# Shaping a minibinder against a Pedobacter Zn-ribbon protein

The target was a DUF2116 family Zn-ribbon domain-containing protein from Pedobacter, possibly represented here by a single domain.

Target sequence: MNTNQYHLISDNCAFCNKPLHGRSDQRFCNDTCRNTYNRNIRKAERVPPHQNSKQIFEILKKNYEILKKNSHPGVIVDHNRHQHYAIDDFYATGINTKFITSIHIDEAGDSWNCVFDRGYYMDFEQVIVKDFPEQTDIF

Starting minibinder, 64 residues: SSSDELKERTLNILLQALKNKIGIVAFIFKNGGTLVVEFPFDEDESEEEAEEEIEDELDEFFDD

A model of the two together, with the target as the first chain:
């Protein structure tokens, strides 16, 4: 059961906007409203081009190439093929940490910034880089 | 329900990106579509105000 409807939407039907009378987790009046809403979502998934999208993806490609390369100065690669950097060495790679494609939250609650199927975790001591192959399959 | 799940998941990623001070998230969906979200870097904007803007943008994106 999907329980992620934490009152993001008002107490009205997400499609027709009529008041809902029932369970607090109800989002639609009926199957017709749900089906029409889902059809409209599929139409909206054709995203209007962002006016700088080519430049944004060039930055993302460069970030990805940086995250894949295992010969940057200061990198230590463990036998699991995870990369470890001191913070300054990571920034010296030229990575632009403002540009990502997703975030993965691990079981410890730590966030990983992902560029395609590579991601990095950064705290005040170090950066760890590893593969996240599920990132290409989850959208 | 899968479209509702996609919207919720997109929202959760964007809210975490805001906490991490990310500038741009470029989502790439399985159908080949993309969604590019550029965050404000304005220090005067509260986290709550930014969250409301994100929720409004996602509602507009997922609604005709």
């Amino acid at each position: 059961m999907n329980t992620n409807q934490y009152h993001l939407i008002s107490d009205n039907c997400a499609f027709c906007n009529k008041p809902l009378h029932g369970r607090s987790d109800q989002r639609f009046c009926n199957d017709t409203c749900r089906n029409t809403y889902n059809r409209n979502i599929r139409k909206a998934e054709r995203v209007p081009p962002h006016q700088n999208s080519k430049q944004i993806f060039e930055i993302l490609k460069k970030n990805y190439e940086i995250l894949k390369k295992n010969s940057h100065p200061g990198v230590i690669v463990d036998h699991n093929r995870h990369q470890h950097y001191a913070i300054d060495d990571f920034y010296a790679t030229g990575i632009n940490t403002k540009f990502i494609t997703s975030i993965h939250i691990d079981e410890a609650g730590d966030s990983w910034n992902c560029v395609f199927d590579r991601g990095y975790y950064m705290d005040f001591e170090q950066v760890i880089v590893k593969d996240f192959p599920e990132q290409t399959d989850i959208f | 329900s899968s479209s509702d799940e996609l919207k919720e998941r997109t929202l959760n990623i964007l809210l975490q990106a805001l906490k991490n001070k990310i500038g741009i998230v470029a989502f790439i969906f399985k159908n080949g579509g993309t969604l590019v979200v550029e965050f404000p870097f304005d220090e005067d904007e509260s986290e709550e105000e930014a969250e409301e803007e994100i929720e409004d943008e996602l509602d507009e994106f997922f609604d005709d």

The site centred on the target's Lys98 to Ile105 segment, largely a strand, flanked by helical Ile56 and Phe57 and by the tail ending in Phe139. The binder's first strand paired with this segment through backbone hydrogen bonds, while its first helix lay against target Ile103 and Phe139.

All structures were computed, and every outcome was a prediction drawn from the modelled interface rather than a measurement. Each design was made from the best one so far, called the baseline, and compared with it. Swaps always refer to binder residues.

## The paired strand and its surroundings

Swapping Ile24 to Val improved predicted binding, and the design became the baseline. Both versions of this first-strand residue rested on target Ile56 and Phe99 and paired with the backbone of Lys98 and Ile100. The smaller branched side chain may have fitted more easily, although the contacts did not explain the gain.

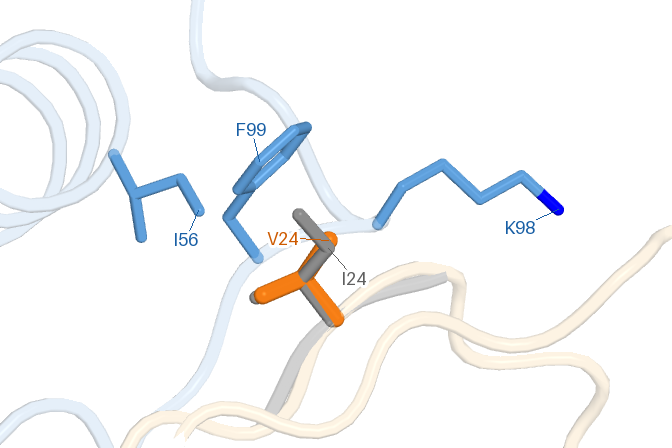
Ile24 to Val beside target Ile56, Lys98 and Phe99, with the old binder overlaid on the new pose (old side chain gray, new orange, target blue). Throughout, dashed lines are the polar contacts of just the one model drawn; some don't hold up in repeat predictions, and the text doesn't count them.

Glu38 to Pro with Glu45 to Val produced a large predicted loss. Binder Glu38 had sat near the target's like-charged Glu45, and the binder's own Glu45, in a loop, had grazed target Arg34. No reliable pose remained, perhaps because proline disrupted the second strand, outweighing any relief of repulsion.

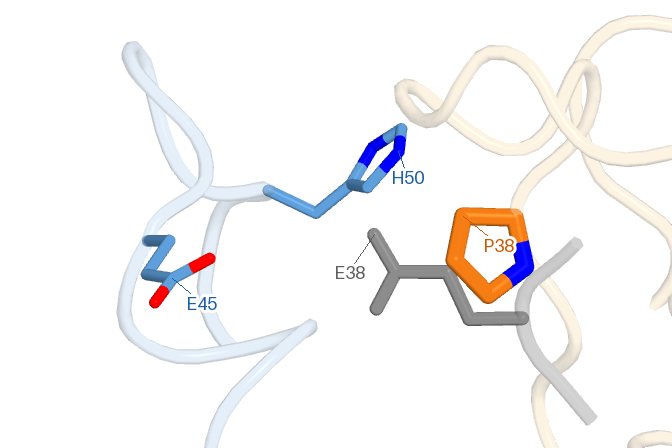
Glu38 to Pro, with target Glu45 and His50.

When Ile22 was swapped to Leu, the modelled interface deteriorated sharply. This loop residue had leaned on target Ile100, and the binder could no longer be placed with confidence. Since the two side chains are isomers, their branching probably mattered.

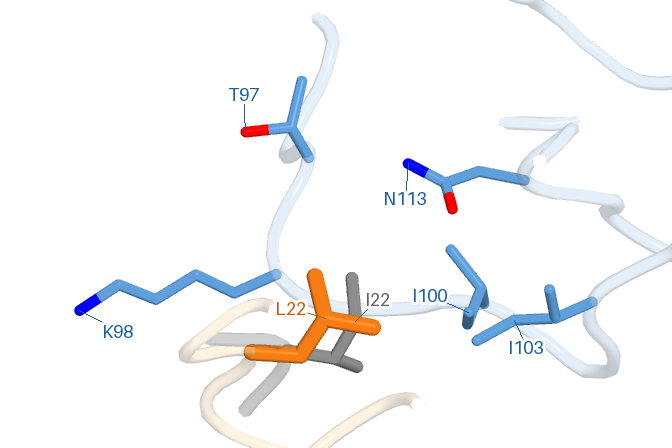
Ile22 to Leu, with target Lys98, Ile100 and Ile103.

Lys30 to Gly and Glu53 to Met together were predicted to diminish binding greatly. The loop lysine had lain against target Asp137 and Phe139, bonding to the latter's backbone, whereas the second-helix glutamate had only brushed target Arg42. A loosened hold on the tail was thus the likelier reason that no dependable pose emerged.

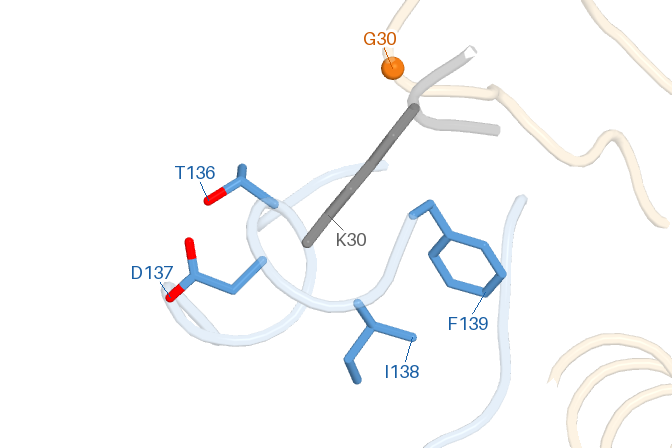
Lys30 to Gly, overlaid on the earlier pose, with target Asp137, Ile138 and Phe139.

With Val24 to Ile and Asn31 to Asp, predicted binding was much reduced, and the pose became uncertain. Isoleucine had supported strand pairing in the starting design, so suspicion fell on Asp31. The loop asparagine had lacked a steady partner, but a new negative charge may have been unwelcome near the target's acidic tail.

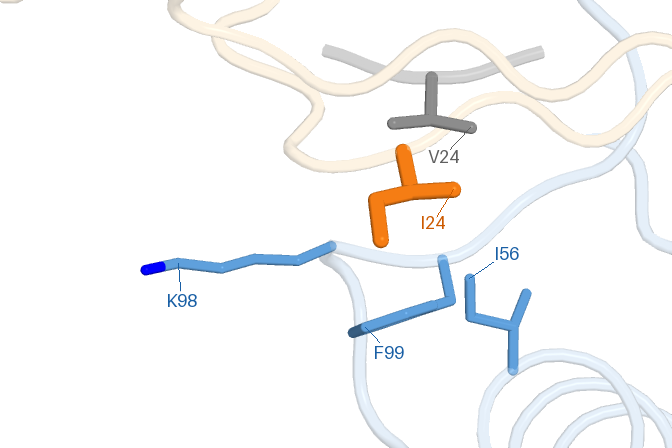
Val24 to Ile, with target Ile56, Lys98 and Phe99.

Arg9 to Leu, paired with Val24 to Ile, gave a large predicted loss and no trustworthy pose. From the first helix, Arg9 had touched target Ile138 and hydrogen-bonded to its backbone, a bond that a leucine side chain cannot make. Only Leu9 distinguished this design from the start, which implicated the missing arginine.

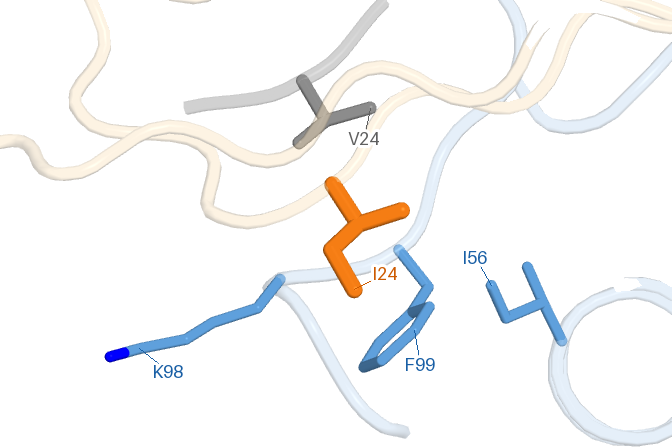
Val24 to Ile beside target Ile56, Lys98 and Phe99.

## The two strands and the helical flank

The combination of Phe27 to Met, Glu38 to Asp and Phe61 to Glu reduced predicted binding. Methionine kept the first strand's contact with target Phe139, Asp38 had no steady partner, and position 61 in the second helix grazed target Lys43 instead of Arg46. The pose shifted and binder Val25 left target Thr101, but no single swap could be blamed.

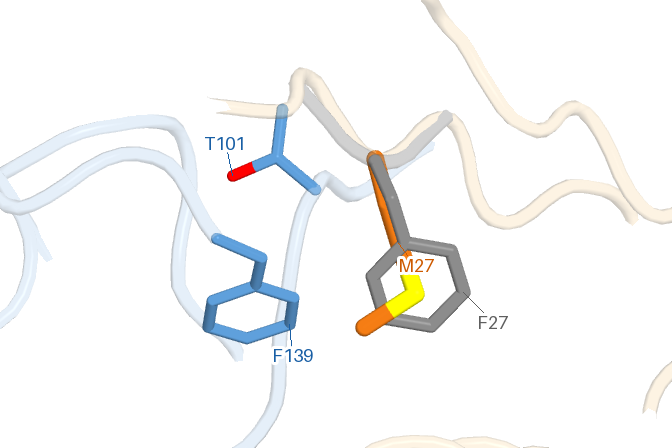
Phe27 to Met, with the old binder overlaid on the new pose, near target Thr101 and Phe139.

Gly23 to Glu and Val36 to Ile improved the modelled interface and were carried forward. Glu23, just before the first strand, kept its backbone bond to target Lys98 and added packing against it. In the shifted pose, second-strand Ile36 reached target Ser53 and Phe57, where valine had merely skimmed Ile56. Either larger side chain could have helped by covering more surface.

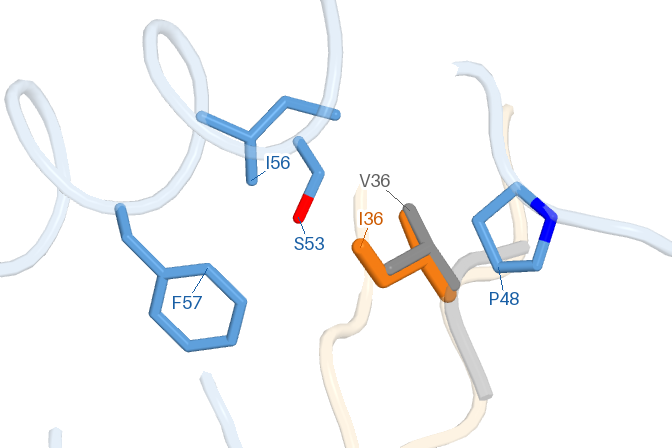
Val36 to Ile, with target Pro48, Ser53, Ile56 and Phe57.

Swapping Ala26 to Gly was predicted to diminish binding severely. Alanine had touched target Phe57 while pairing with the backbone of Ile100. Removing its methyl group left no credible pose, plausibly by sacrificing packing and making the first strand more flexible.

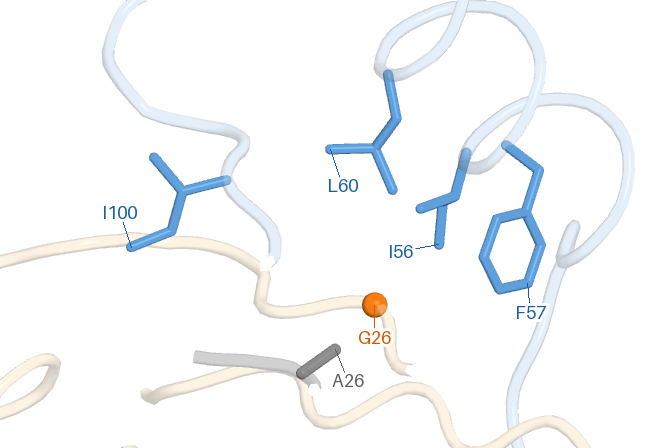
Ala26 to Gly, with target Phe57, Leu60 and Ile100.

Leu18 to Ile with Thr34 to Gly brought a large predicted loss. Position 18, in the first helix, had no steady target contact either way, and second-strand position 34 traded a glancing contact with target Phe57 for one with Val47. The pose moved and binder Asn20 gained a hydrogen bond to target Asn113, leaving the loss unexplained.

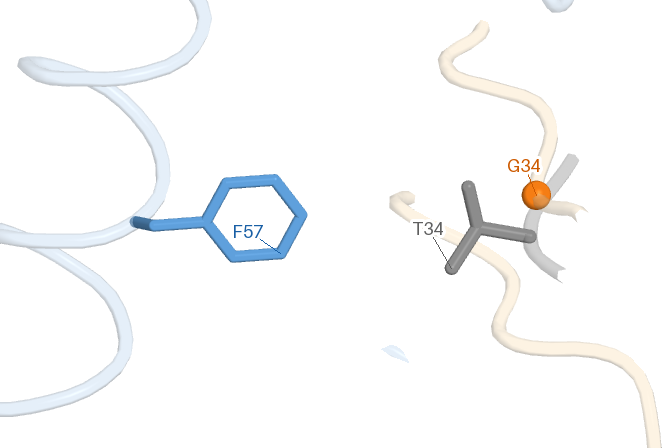
Thr34 to Gly, with target Phe57.

Thr10 to Val, Ala26 to Tyr and Thr34 to Gly yielded a predicted gain and formed the new baseline. Tyr26 kept the strand pairing, spread across target Val47, Phe57 and Leu60, and hydrogen-bonded to Asn52. As the pose shifted, Gly34 paired with the backbone of target Val47, and binder Glu23 formed a salt bridge with target Lys98. First-helix position 10 still only grazed target Phe139. Filling a hydrophobic patch with the ring was a plausible cause, though tyrosine was not tested alone.

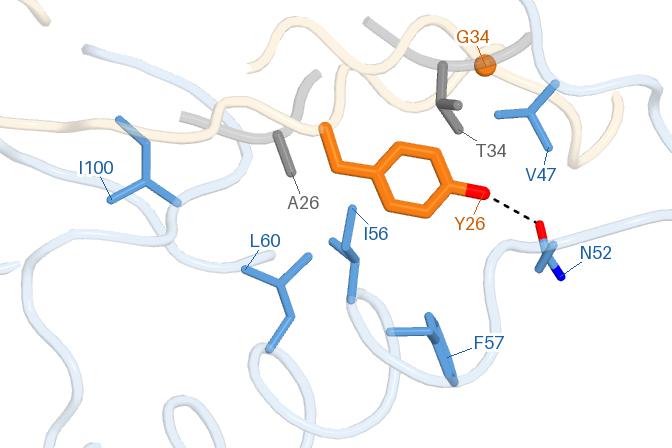
Ala26 to Tyr and Thr34 to Gly, with target Val47, Asn52, Phe57 and Leu60.

## The loops at the rim

After Lys21 to Gln and Glu23 to Lys, the modelled interface deteriorated markedly. Gln21 gained a backbone hydrogen bond to target Lys98, but Lys23 lost the salt bridge to that residue and a hydrogen bond to target Tyr6. Placing like charges together may have driven the accompanying shift, in which binder Arg9 released the target's tail.

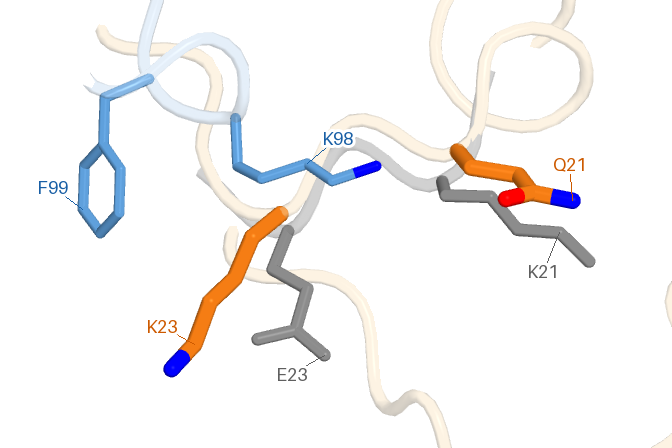
Glu23 to Lys and Lys21 to Gln, with the old binder overlaid on the new pose, near target Lys98 and Phe99.

For Arg9 to Gln, Phe27 to Ile and Asp42 to Ser, predicted binding was greatly reduced. The shorter Gln9 lost the bond to target Ile138 and the packing on Phe139, although Ile27 still met that ring. In its loop, Ser42 gave up aspartate's salt bridge with target Arg34 and hydrogen bond to Asn38. Polar losses at either site could have contributed.

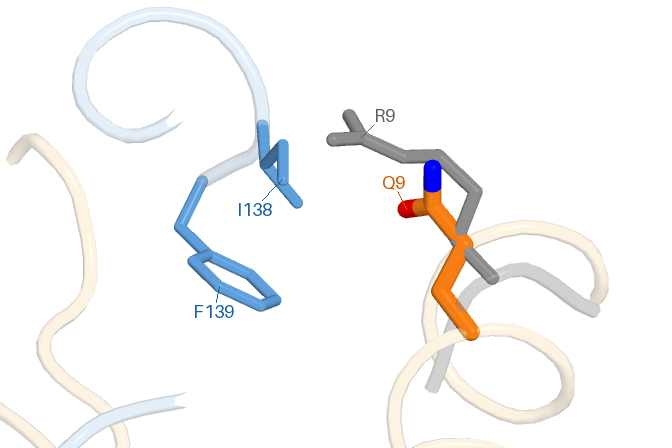
Arg9 to Gln, with target Ile138 and Phe139.

Lys30 to Asn, Pro40 to Asp and Glu57 to Val led to a predicted loss. Asn30 still held the target's tail, but loop residue Asp40 lacked proline's contact with target Ile41 and its backbone bond to Arg42. In the second helix, position 57 moved from target Lys43 to Ile41. The salt bridge to target Lys98 also vanished, so the cost may have been distributed.

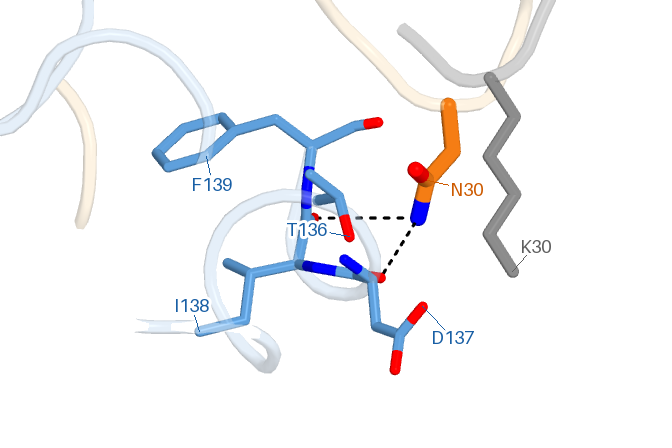
Lys30 to Asn, with target Asp137, Ile138 and Phe139.

Leu18 to Ile and Phe41 to Leu were predicted to boost binding, and both entered the baseline. Position 18 remained without a steady target partner, and loop position 41 still only brushed target Arg42. The contacts offered no explanation, though packing within the binder may have changed.

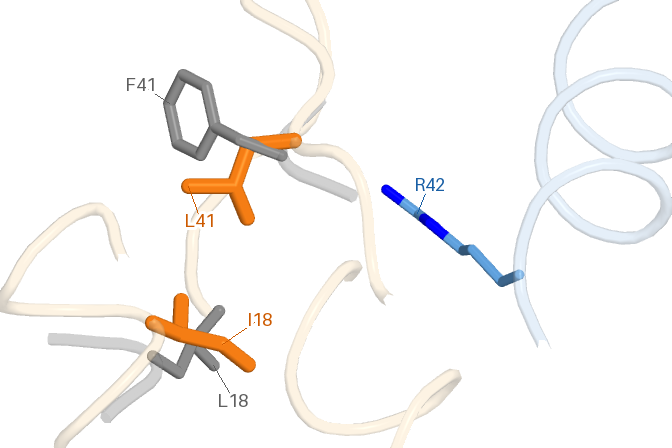
Phe41 to Leu and Leu18 to Ile, with target Arg42.

## Side chains across the sheet

Swapping Glu23, Val24 and Leu35 each to Ala made the modelled interface deteriorate severely. These side chains had respectively supplied the salt bridge to target Lys98, packing on Ile56 and Phe99, and second-strand contact with Ala44 and Glu45. Trimming them together left no reliable pose, suggesting that backbone pairing needed side-chain support.

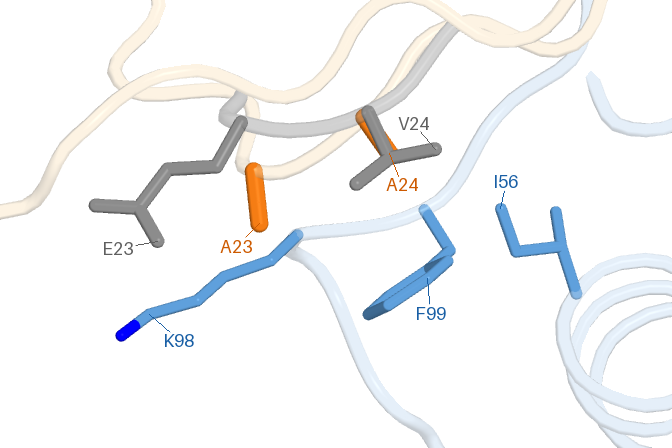
Val24 to Ala and Glu23 to Ala, overlaid on the earlier pose, with target Ile56, Lys98 and Phe99.

Val37 to Glu caused a large predicted loss. The second-strand valine had lightly touched target Lys43 and Ala44, while glutamate found no steady partner. Elsewhere, binder Glu23 lost its salt bridge and Tyr26 left target Val47, so the charge may have unsettled the sheet.

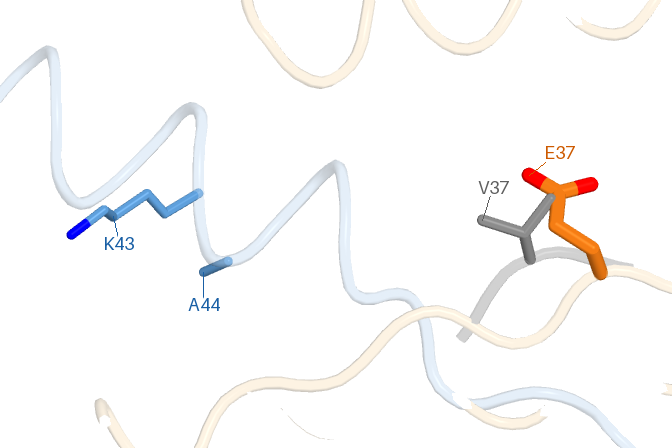
Val37 to Glu, with target Lys43 and Ala44.

With Glu23 to Arg, Val25 to Arg and Tyr26 to Leu, predicted binding was sharply reduced, and the binder's placement became uncertain. The swaps reversed the charge facing target Lys98, put a charge where valine had met target Ile100 and Thr101, and removed the ring covering target Val47, Phe57 and Leu60. Any of these could have been responsible.

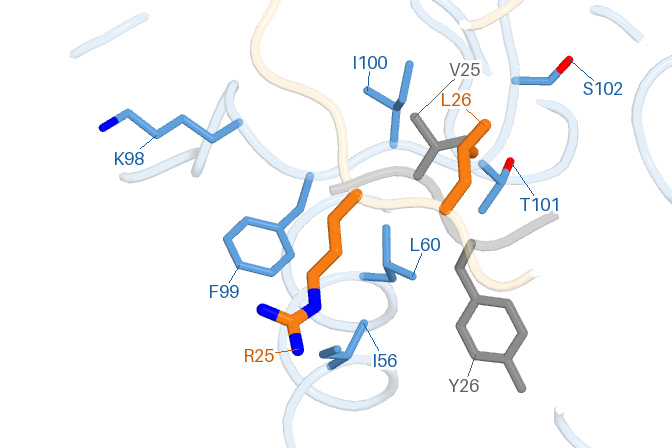
Tyr26 to Leu and Val25 to Arg, overlaid on the earlier pose, with target Leu60, Ile100 and Thr101.

## The interface as a whole

The best design carried Val10, Ile18, Glu23, Val24, Tyr26, Gly34, Ile36 and Leu41, and its predicted binding was greatly improved over the start.

Final sequence: SSSDELKERVLNILLQAIKNKIEVVYFIFKNGGGLIVEFPLDEDESEEEAEEEIEDELDEFFDD

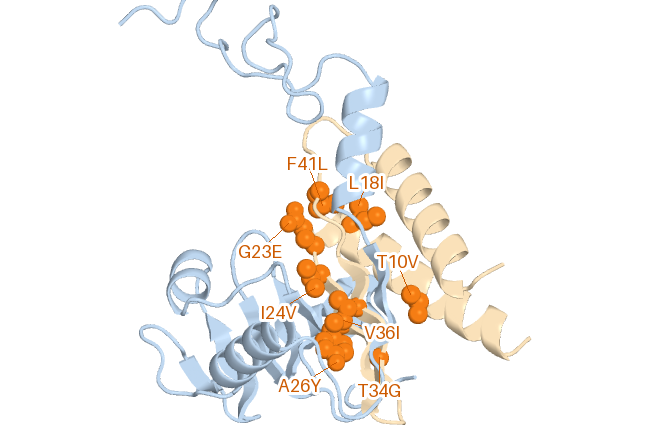
The final complex, with the target pale blue, the binder pale orange and side chains differing from the start as orange spheres.

The predictions favored a binder strand paired with target Lys98 and Ile100, with isoleucine at binder position 22, an acid at 23, compact hydrophobic residues at 24 and 25, and an aromatic ring at 26. The target's tail was best held by binder Arg9 and Lys30, with Ile13, Phe27 and Phe29 around its terminal ring. Along the second strand, binder Gly34, Ile36 and Glu38 paired with the target backbone from Val47 to Lys43, accompanied by hydrophobic residues at 35 and 37.

Single swaps argued against leucine at 22, glycine at 26 and glutamate at 37. Less directly, combined swaps suggested avoiding the loss of Arg9, a positive charge at 23, an acid at 31 and proline in the second strand.